Target, a YCII-related domain-containing protein: MTEYLVLLPSPEARYATATDQEKQDLHTAHTEFVQLLAERGHKMTGGAQLTPSPMARVVRGTSLDDVTLTDGPFAESAEQVAGYYLVESDDVEDLARVCGRLLATPFHPAVEIRPTVGM

Starting design, a 64-residue minibinder: SERILESLRRAVEAVRKGGVDLRQYRMIHQQYMEEIQEVTDPEFREQMQALIDQFGAALERAAQ

Co-folded model of the target and the binder:
């Protein structure tokens, strides 16, 4: 099995206007996504929802003794990473199909799947 | 909706059949327990609760 990072970019402005019902539907979509992973032989090994991008800190510098922090995301963008999953899979094309459950929501216009270096 | 009930039925069946990752299915069960807290339709809530209970019982049995 290969381990994949599944990144979930999201339009933060759209989420800020989400109704309680829309947030509940999004939670259901993620529950169904995780269940579909399990049913179709993919193994979710990790995941988290992230805080909004203003809570991010960017660290720059050259060494332990030369570190600066700035608030906000690494790159300014209308879409920011809202969460991630780690998934072990033998079939990345099927993993992409399962991601379709998240794409069927207004909060995940795209999903990025990238293999990790497992060594 | 009927989609949630169908998903719960599939989860119960998968755990009863065996050979599933119990850690993943316990996490899925927990998420359904959180979702039912927001259900207001009493007939749907009753049906959903019954399936959540069957799911939990299947998980307990599989752990033995």
């Amino acid at each position: 099995m290969t381990e994949y990072l599944v990144l979930l970019p999201s339009p933060e402005a759209r989420y800020a206007t989400a109704t309680d019902q829309e947030k509940q539907d999004l939670h259901t979509a993620h529950t169904e996504f995780v269940q579909l992973l399990a049913e179709r032989g993919h193994k979710m090994t990790g995941g988290a929802q992230l805080t909004p991008s203003p809570m991010a800190r960017v660290v720059r510098g050259t060494s332990l003794d030369d570190v600066t922090l700035t608030d906000g995301p690494f790159a300014e963008s209308a879409e920011q990473v809202a969460g991630y999953y780690l998934v072990e899979s033998d079939d990345v094309e099927d993993l992409a199909r399962v991601c379709g459950r998240l794409l069927a929501t207004p909060f995940h216009p795209a999903v990025e799947i990238r293999p990790t270096v497992g060594m | 909706s009927e989609r949630i009930l169908e998903s719960l039925r599939r989860a119960v069946e998968a755990v009863r059949k065996g050979g599933v990752d119990l850690r993943q299915y316990r996490m899925i069960h927990q998420q359904y327990m959180e979702e039912i807290q927001e259900v207001t339709d009493p007939e749907f809530r009753e049906q959903m609760q019954a399936l959540i209970d069957q799911f939990g019982a299947a998980l307990e049995r599989a752990a033995q």

The site lies mostly along a target helix running from Gln24 to Glu39. This helix presents a polar patch at His27, Thr28 and Thr31, small nonpolar side chains at Val34 and Ala38 beside Gln35, and negative charges at Glu32 and Glu39. The target's Lys43 and Met44, on the following strand, extend the surface. The binder meets it with its first and second helices. All structures and effects on binding described here come from computation, and none has been measured.

The first variant changes the binder's Ser7 to Ile in helix 1 and Ile28 to Leu in helix 2. Ser7 makes a backbone hydrogen bond to target Gln35, and Ile28 rests against target Val34 and Gln35. Computed binding stays about level, so the starting design remains the running best. Leu28 keeps the same partners and Ile7 adds contact with target Glu32, but binder Arg3 and Gln31 lose packing, which may cancel any benefit.

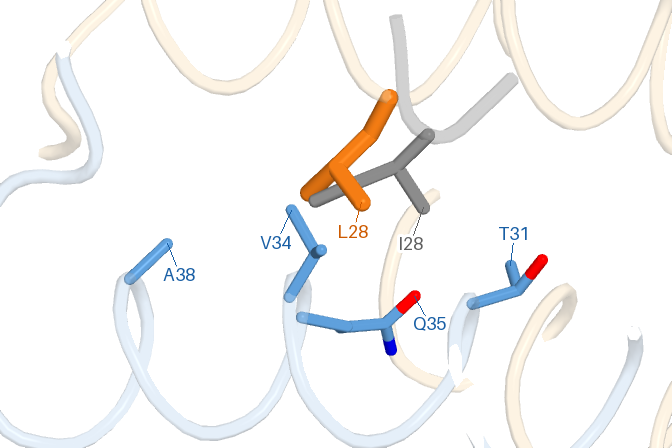
Ile28 to Leu, with the old side chain in gray, the new one in orange, and target Thr31, Val34, Gln35 and Ala38 in blue. These views use one predicted model apiece and draw its polar contacts as dashes; a bond that most other predictions lack is treated as absent in the text.

Arg3 to Tyr and Tyr25 to Lys come together. The binder's Arg3 forms a salt bridge with target Glu32, though it also sits near target Arg101, and Tyr25 covers target Ala38. The modelled interaction gets much weaker, and the binder cannot be placed with confidence. Losing the charge pair, the aromatic cover or both could be responsible.

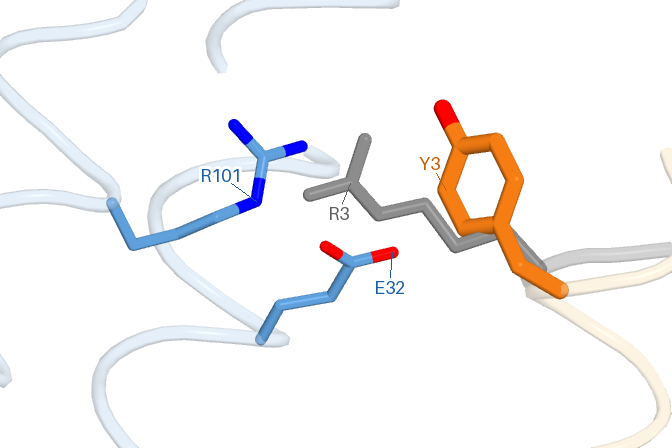
Arg3 to Tyr, overlaid on the earlier pose, with target Glu32 and Arg101.

In helix 2, a variant combines Gln24 to Thr with Glu38 to Gly. The binder's Gln24 lies against target Lys43, and its Glu38 against the target's own Gln24. The result is a predicted gain, and both mutations enter the running best. Thr24 and Gly38 only graze the target, while binder Gln31 gains contact with target His27. Shorter side chains may let the helix settle differently, but neither mutation can be credited alone.

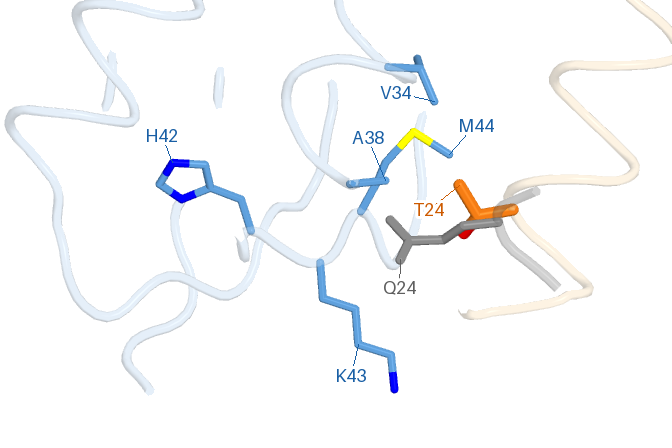
Gln24 to Thr, with target Val34, Ala38, His42, Lys43 and Met44.

The next variant carries Arg3 to Pro, Arg10 to His and Glu35 to Gln. The arginines pair with target Glu32 and Glu39 respectively, and binder Glu35 hydrogen-bonds to target His27, Thr28 and Thr31. Computed binding drops sharply, with no reliable placement. Both salt bridges are presumably gone and proline may disturb helix 1, so the effect of the amide at 35 is hidden.

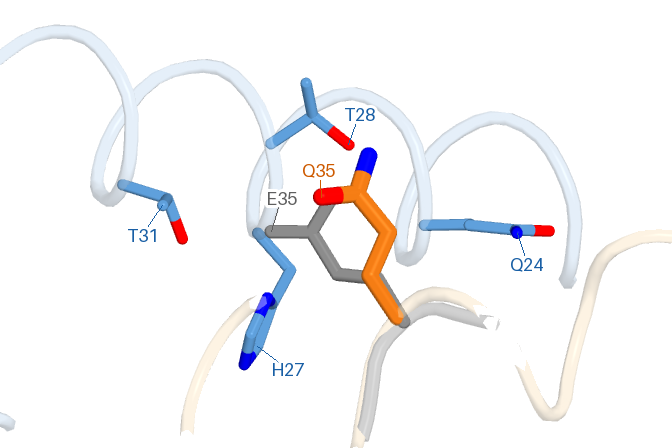
Glu35 to Gln, overlaid on the earlier pose, with target Gln24, His27, Thr28 and Thr31.

Ser7 to Met, on its own, replaces a binder residue whose only contact is the backbone hydrogen bond to target Gln35. This variant is predicted to bind more tightly and becomes the running best. Met7 keeps that bond and lies across target Glu32, Gln35 and Leu36. Its flexible, nonpolar chain probably buries surface that serine cannot reach, outweighing some packing lost between binder Arg10 and target Glu39.

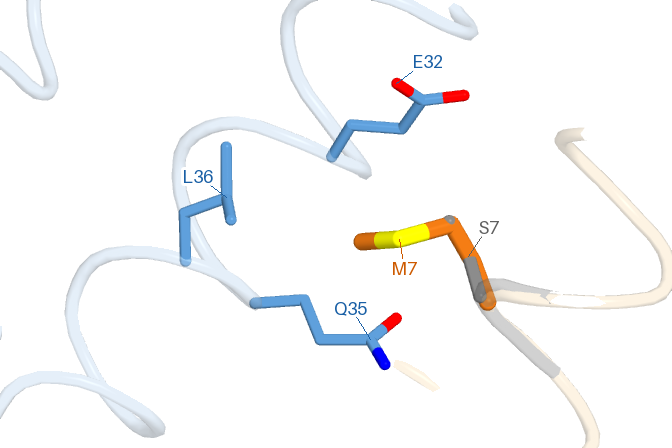
Ser7 to Met, with target Glu32, Gln35 and Leu36.

Arg10 to Phe is paired with Thr24 to Met. Binder Arg10 holds the salt bridge to target Glu39, whereas Thr24 merely brushes target Val34, Ala38 and Met44. A large predicted loss follows, and the complex has no dependable arrangement. Phenylalanine cannot supply the positive charge, a likely cause, although Met24 may contribute.

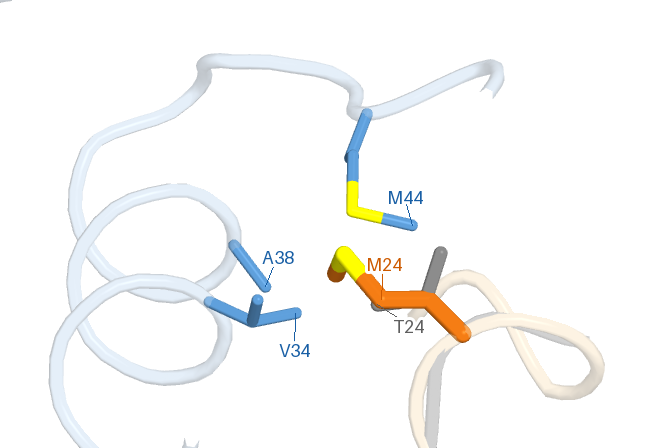
Thr24 to Met, overlaid on the earlier pose, with target Val34, Ala38 and Met44.

Arg10 to Lys alone exchanges the partner of target Glu39 for another positive residue. The modelled interaction gets weaker. Lys10 makes only glancing contact with target Gln35 and Glu39, and the salt bridge disappears. Charge alone seems insufficient: the pairing probably depends on arginine's reach and broad guanidinium group.

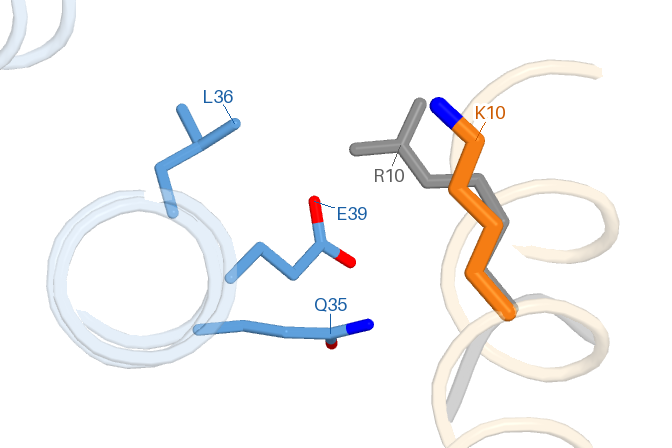
Arg10 to Lys, with target Gln35, Leu36 and Glu39.

Another variant joins Met7 to Tyr, Arg23 to Tyr and Glu35 to His. On the binder, Met7 spans target Glu32, Gln35 and Leu36, Arg23 skims target Thr45, and Glu35 bonds to the polar patch. Computed binding goes down steeply. Tyr7 keeps methionine's partners and Tyr23 has no lasting contact. His35 bonds to target Thr31 and the backbone of His27, but no longer to Thr28. That altered network may be costly, though the tyrosines cannot be excluded.

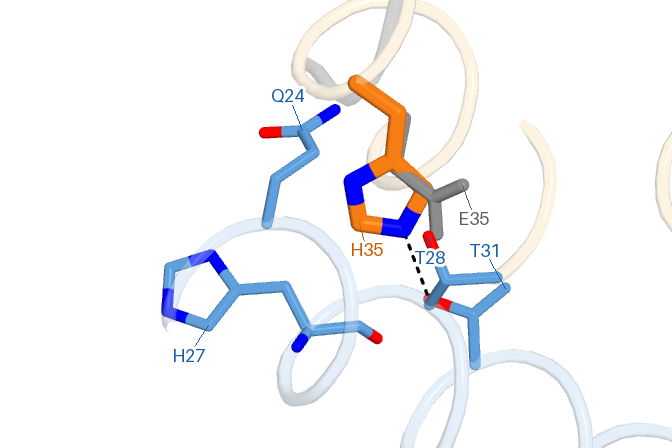
Glu35 to His, with target Gln24, His27, Thr28 and Thr31.

Ala11 to Tyr and Ile28 to Arg both fall near target Gln35, which binder Ala11 scarcely reaches and Ile28 contacts along with target Val34. The pair is predicted to bind far more weakly. No trustworthy bound structure emerges. The larger side chains may crowd the target helix, and arginine would also bring a charge into a nonpolar contact.

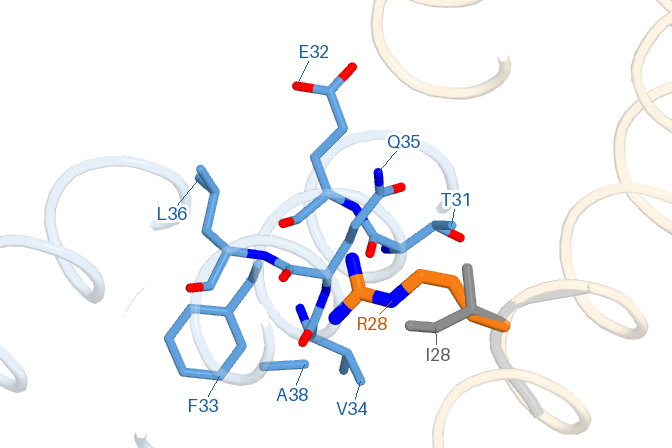
Ile28 to Arg, overlaid on the earlier pose, with target residues including Thr31, Val34, Gln35 and Ala38.

Met33 to Arg alters a helix 2 position with no persistent target contact. Predicted binding is essentially unchanged, and Met33 stays. Arginine does not engage the target either, which probably explains why such different chemistry is tolerated.

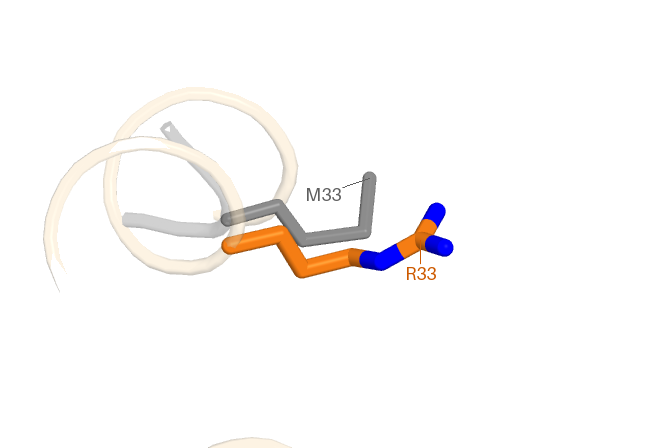
Met33 to Arg, with no target residue close enough to draw.

Ile28 to Phe puts a ring where the binder's isoleucine meets target Val34 and Gln35. The predicted loss is large. Phe28 keeps those partners and extends to target Ala38, while binder Tyr25 loses its contact there. The ring appears to displace its neighbor, so touching more of the target need not mean a better fit.

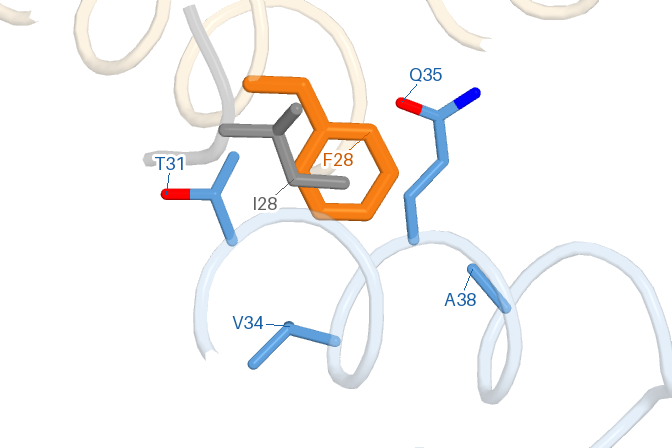
Ile28 to Phe, with target Thr31, Val34, Gln35 and Ala38.

Gly38 to Leu adds a side chain where the binder only just reaches target Gln24. The modelled interaction holds about steady, and the running best keeps glycine. Leu38 does rest against that glutamine, but a nonpolar contact with a polar residue at the edge of the site is apparently worth little.

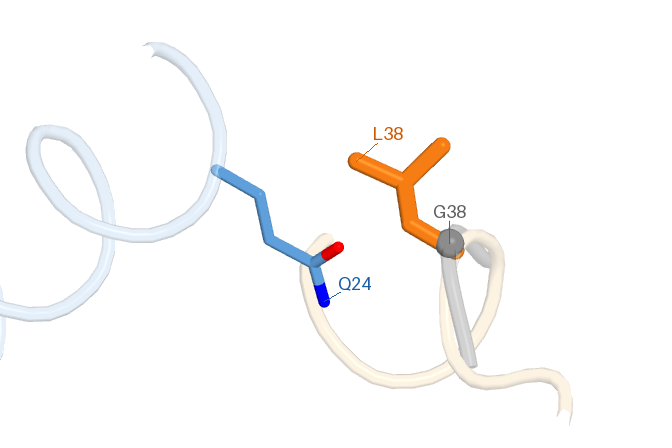
Gly38 to Leu, with target Gln24.

Arg10 to Gln places a neutral, polar residue at the binder's salt bridge to target Glu39. Computed binding falls a long way. Gln10 hardly contacts target Gln35 or Glu39. It lacks both the charge and the length of arginine, which may be why it fares worse than lysine.

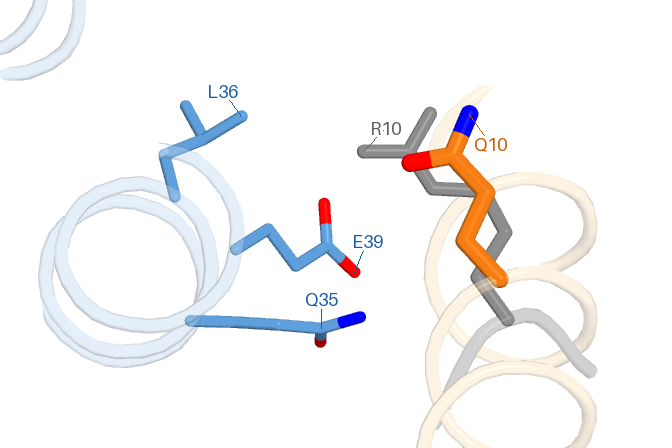
Arg10 to Gln, with target Gln35, Leu36 and Glu39.

Glu35 to Trp singles out the binder residue that hydrogen-bonds to target His27, Thr28 and Thr31. The variant is predicted to bind much more weakly. Trp35 lies against target Gln24, His27 and Thr28 and still bonds to Thr28, but the bonds to His27 and Thr31 are lost. A compact carboxylate, able to accept bonds from several donors, seems to suit this patch better than a broad ring.

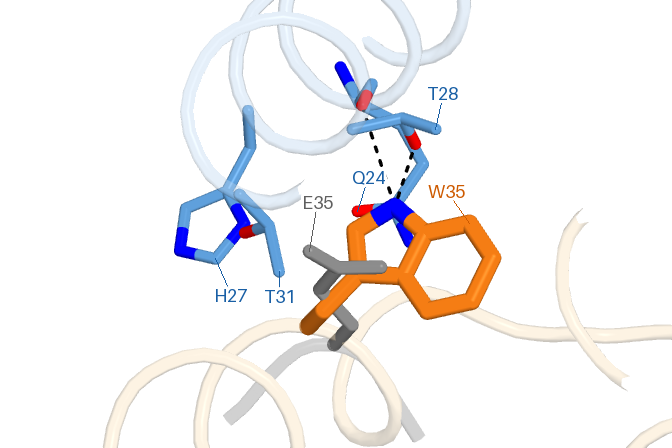
Glu35 to Trp, with target Gln24, His27, Thr28 and Thr31.

Arg3 to Lys, Tyr32 to Gln and Glu35 to Leu are made together. Binder Arg3 pairs with target Glu32, Tyr32 touches target Thr31 and hydrogen-bonds to target Gln35, and Glu35 engages the polar patch. The modelled interaction weakens greatly. Lys3 loses the salt bridge yet stays near the like charge of target Arg101, Gln32 loses the bond to target Gln35, and Leu35 covers the patch without side-chain hydrogen bonds. Any of these polar losses could matter.

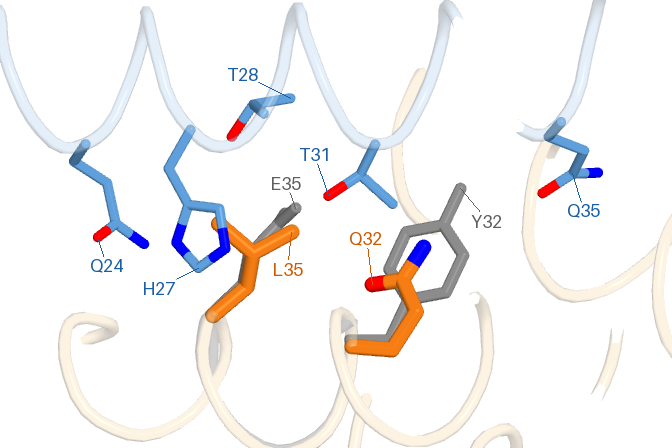
Glu35 to Leu and Tyr32 to Gln, with target Gln24, His27, Thr28, Thr31 and Gln35.

Arg10 to Lys returns alongside Ile28 to Met, changing the binder's salt bridge to target Glu39 and its contact with target Val34 and Gln35. There is a large predicted loss, and the binder's position is uncertain. Lys10 alone costs less, suggesting that methionine adds to the damage, perhaps by fitting less well than a compact, branched chain.

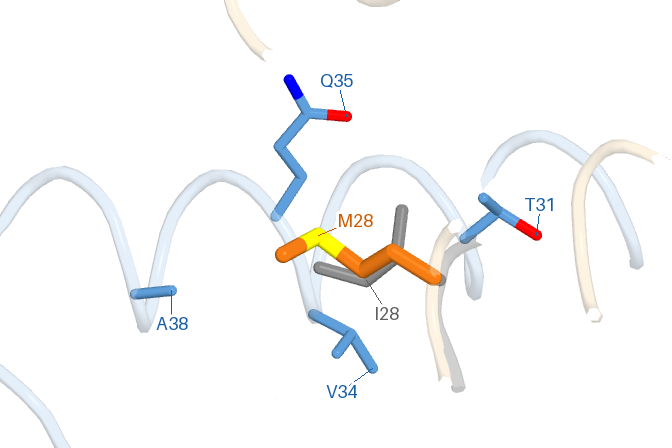
Ile28 to Met, with target Thr31, Val34, Gln35 and Ala38.

Met27 to Phe and Ile28 to Ala alter binder neighbors, the former touching target Met44 and the latter target Val34 and Gln35. Computed binding hardly moves, and neither mutation is kept. Ala28 loses target Val34, while Phe27 adds target Thr45 and binder Asp21, Arg23 and Thr24 gain packing. Binder Met7 also loses target Leu36, and Glu35 loses target His27. Gains toward the strand plausibly offset losses along the helix.

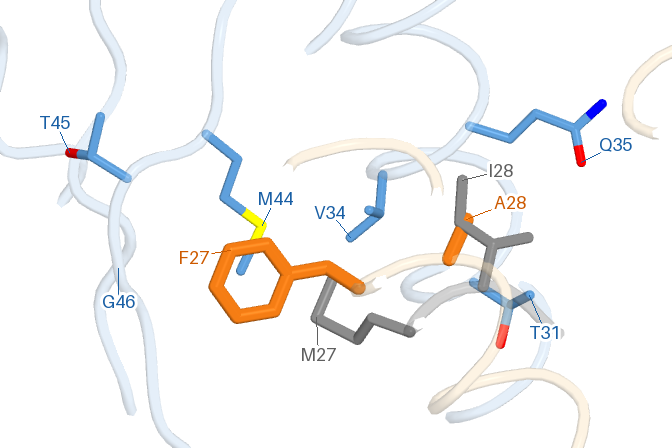
Met27 to Phe and Ile28 to Ala, with target residues including Val34, Gln35, Met44 and Thr45.

A further variant combines Ile4 to Thr, Thr24 back to Gln, and Gln31 to Met. Binder Ile4 touches target Thr28, Thr24 has only faint contacts, and Gln31 sits against target His27 and Thr31. The modelled interaction gets stronger, and all three join the running best. Met31 nestles against target His30, Thr31 and Val34. Binder Gln24 contacts target Ala38 and Lys43 and hydrogen-bonds to the backbone of target His42. Thr4 makes little contact, and Glu35 loses target His27. The nonpolar packing or the new bond could explain the gain, but neither is isolated.

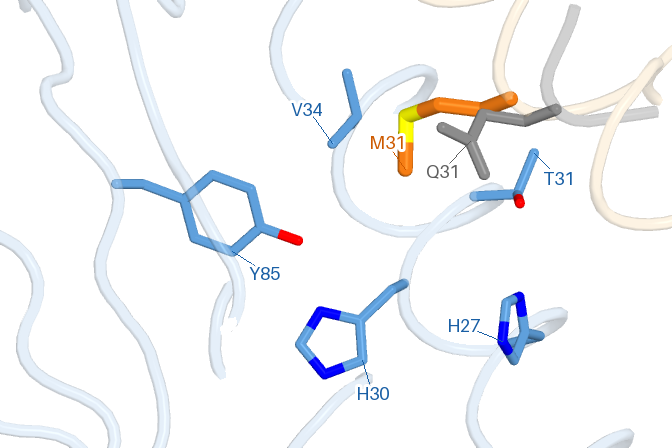
Gln31 to Met, with target His27, His30, Thr31, Val34 and Tyr85.

Ala11 to Tyr, Asp21 to Glu and Tyr32 to Ser make up another variant. Binder Ala11 lies just at target Gln35, Asp21 in the loop forms a salt bridge with target Lys43, and Tyr32 engages target Thr31 and Gln35. Computed binding goes far down, leaving no credible structure to inspect. Crowding at 11 or removal of the ring at 32 are possible causes, and the part played by Glu21 is unknown.

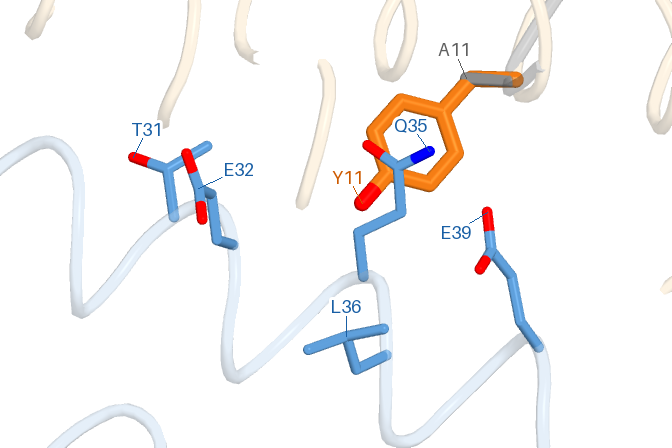
Ala11 to Tyr, overlaid on the earlier pose, with target Thr31, Glu32, Gln35, Leu36 and Glu39.

The best design overall carries Ile4 to Thr, Ser7 to Met, Gln31 to Met and Glu38 to Gly, and is predicted to bind far more tightly than the start.

Its sequence: SERTLEMLRRAVEAVRKGGVDLRQYRMIHQMYMEEIQGVTDPEFREQMQALIDQFGAALERAAQ

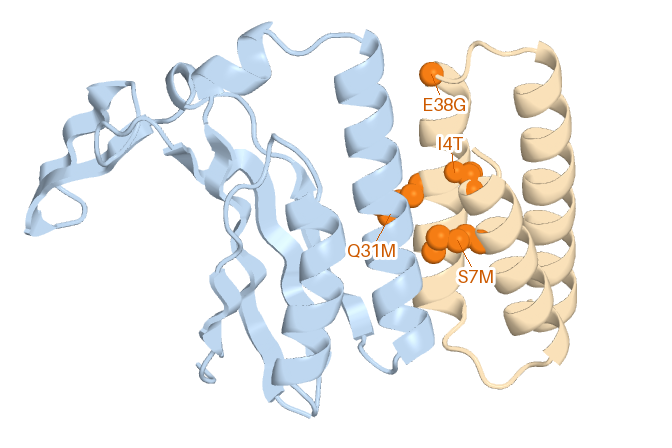
The whole final complex, with the target in pale blue, the binder in pale orange, and side chains that differ from the start as orange spheres.

Against this target, the predictions favor well-placed polar contacts around a closely fitted nonpolar center. The clearest preferences on the binder are arginine at 10 for target Glu39, glutamate at 35 for target Thr28 and Thr31, methionine at 7 reaching target Leu36, and a compact aliphatic residue such as isoleucine or leucine at 28 against target Val34 and Gln35.

With support only from combined mutations, the predictions also favor binder Arg3 opposite target Glu32, Asp21 opposite target Lys43, Tyr25 over target Ala38, Met31 beside target Val34, and Tyr32 bonded to target Gln35. Binder positions 33 and 38 appear more permissive. The changes to avoid are shorter or neutral residues at 10, a ring or long chain at 28, replacement of the carboxylate at 35 and, less certainly, a bulky side chain at 11.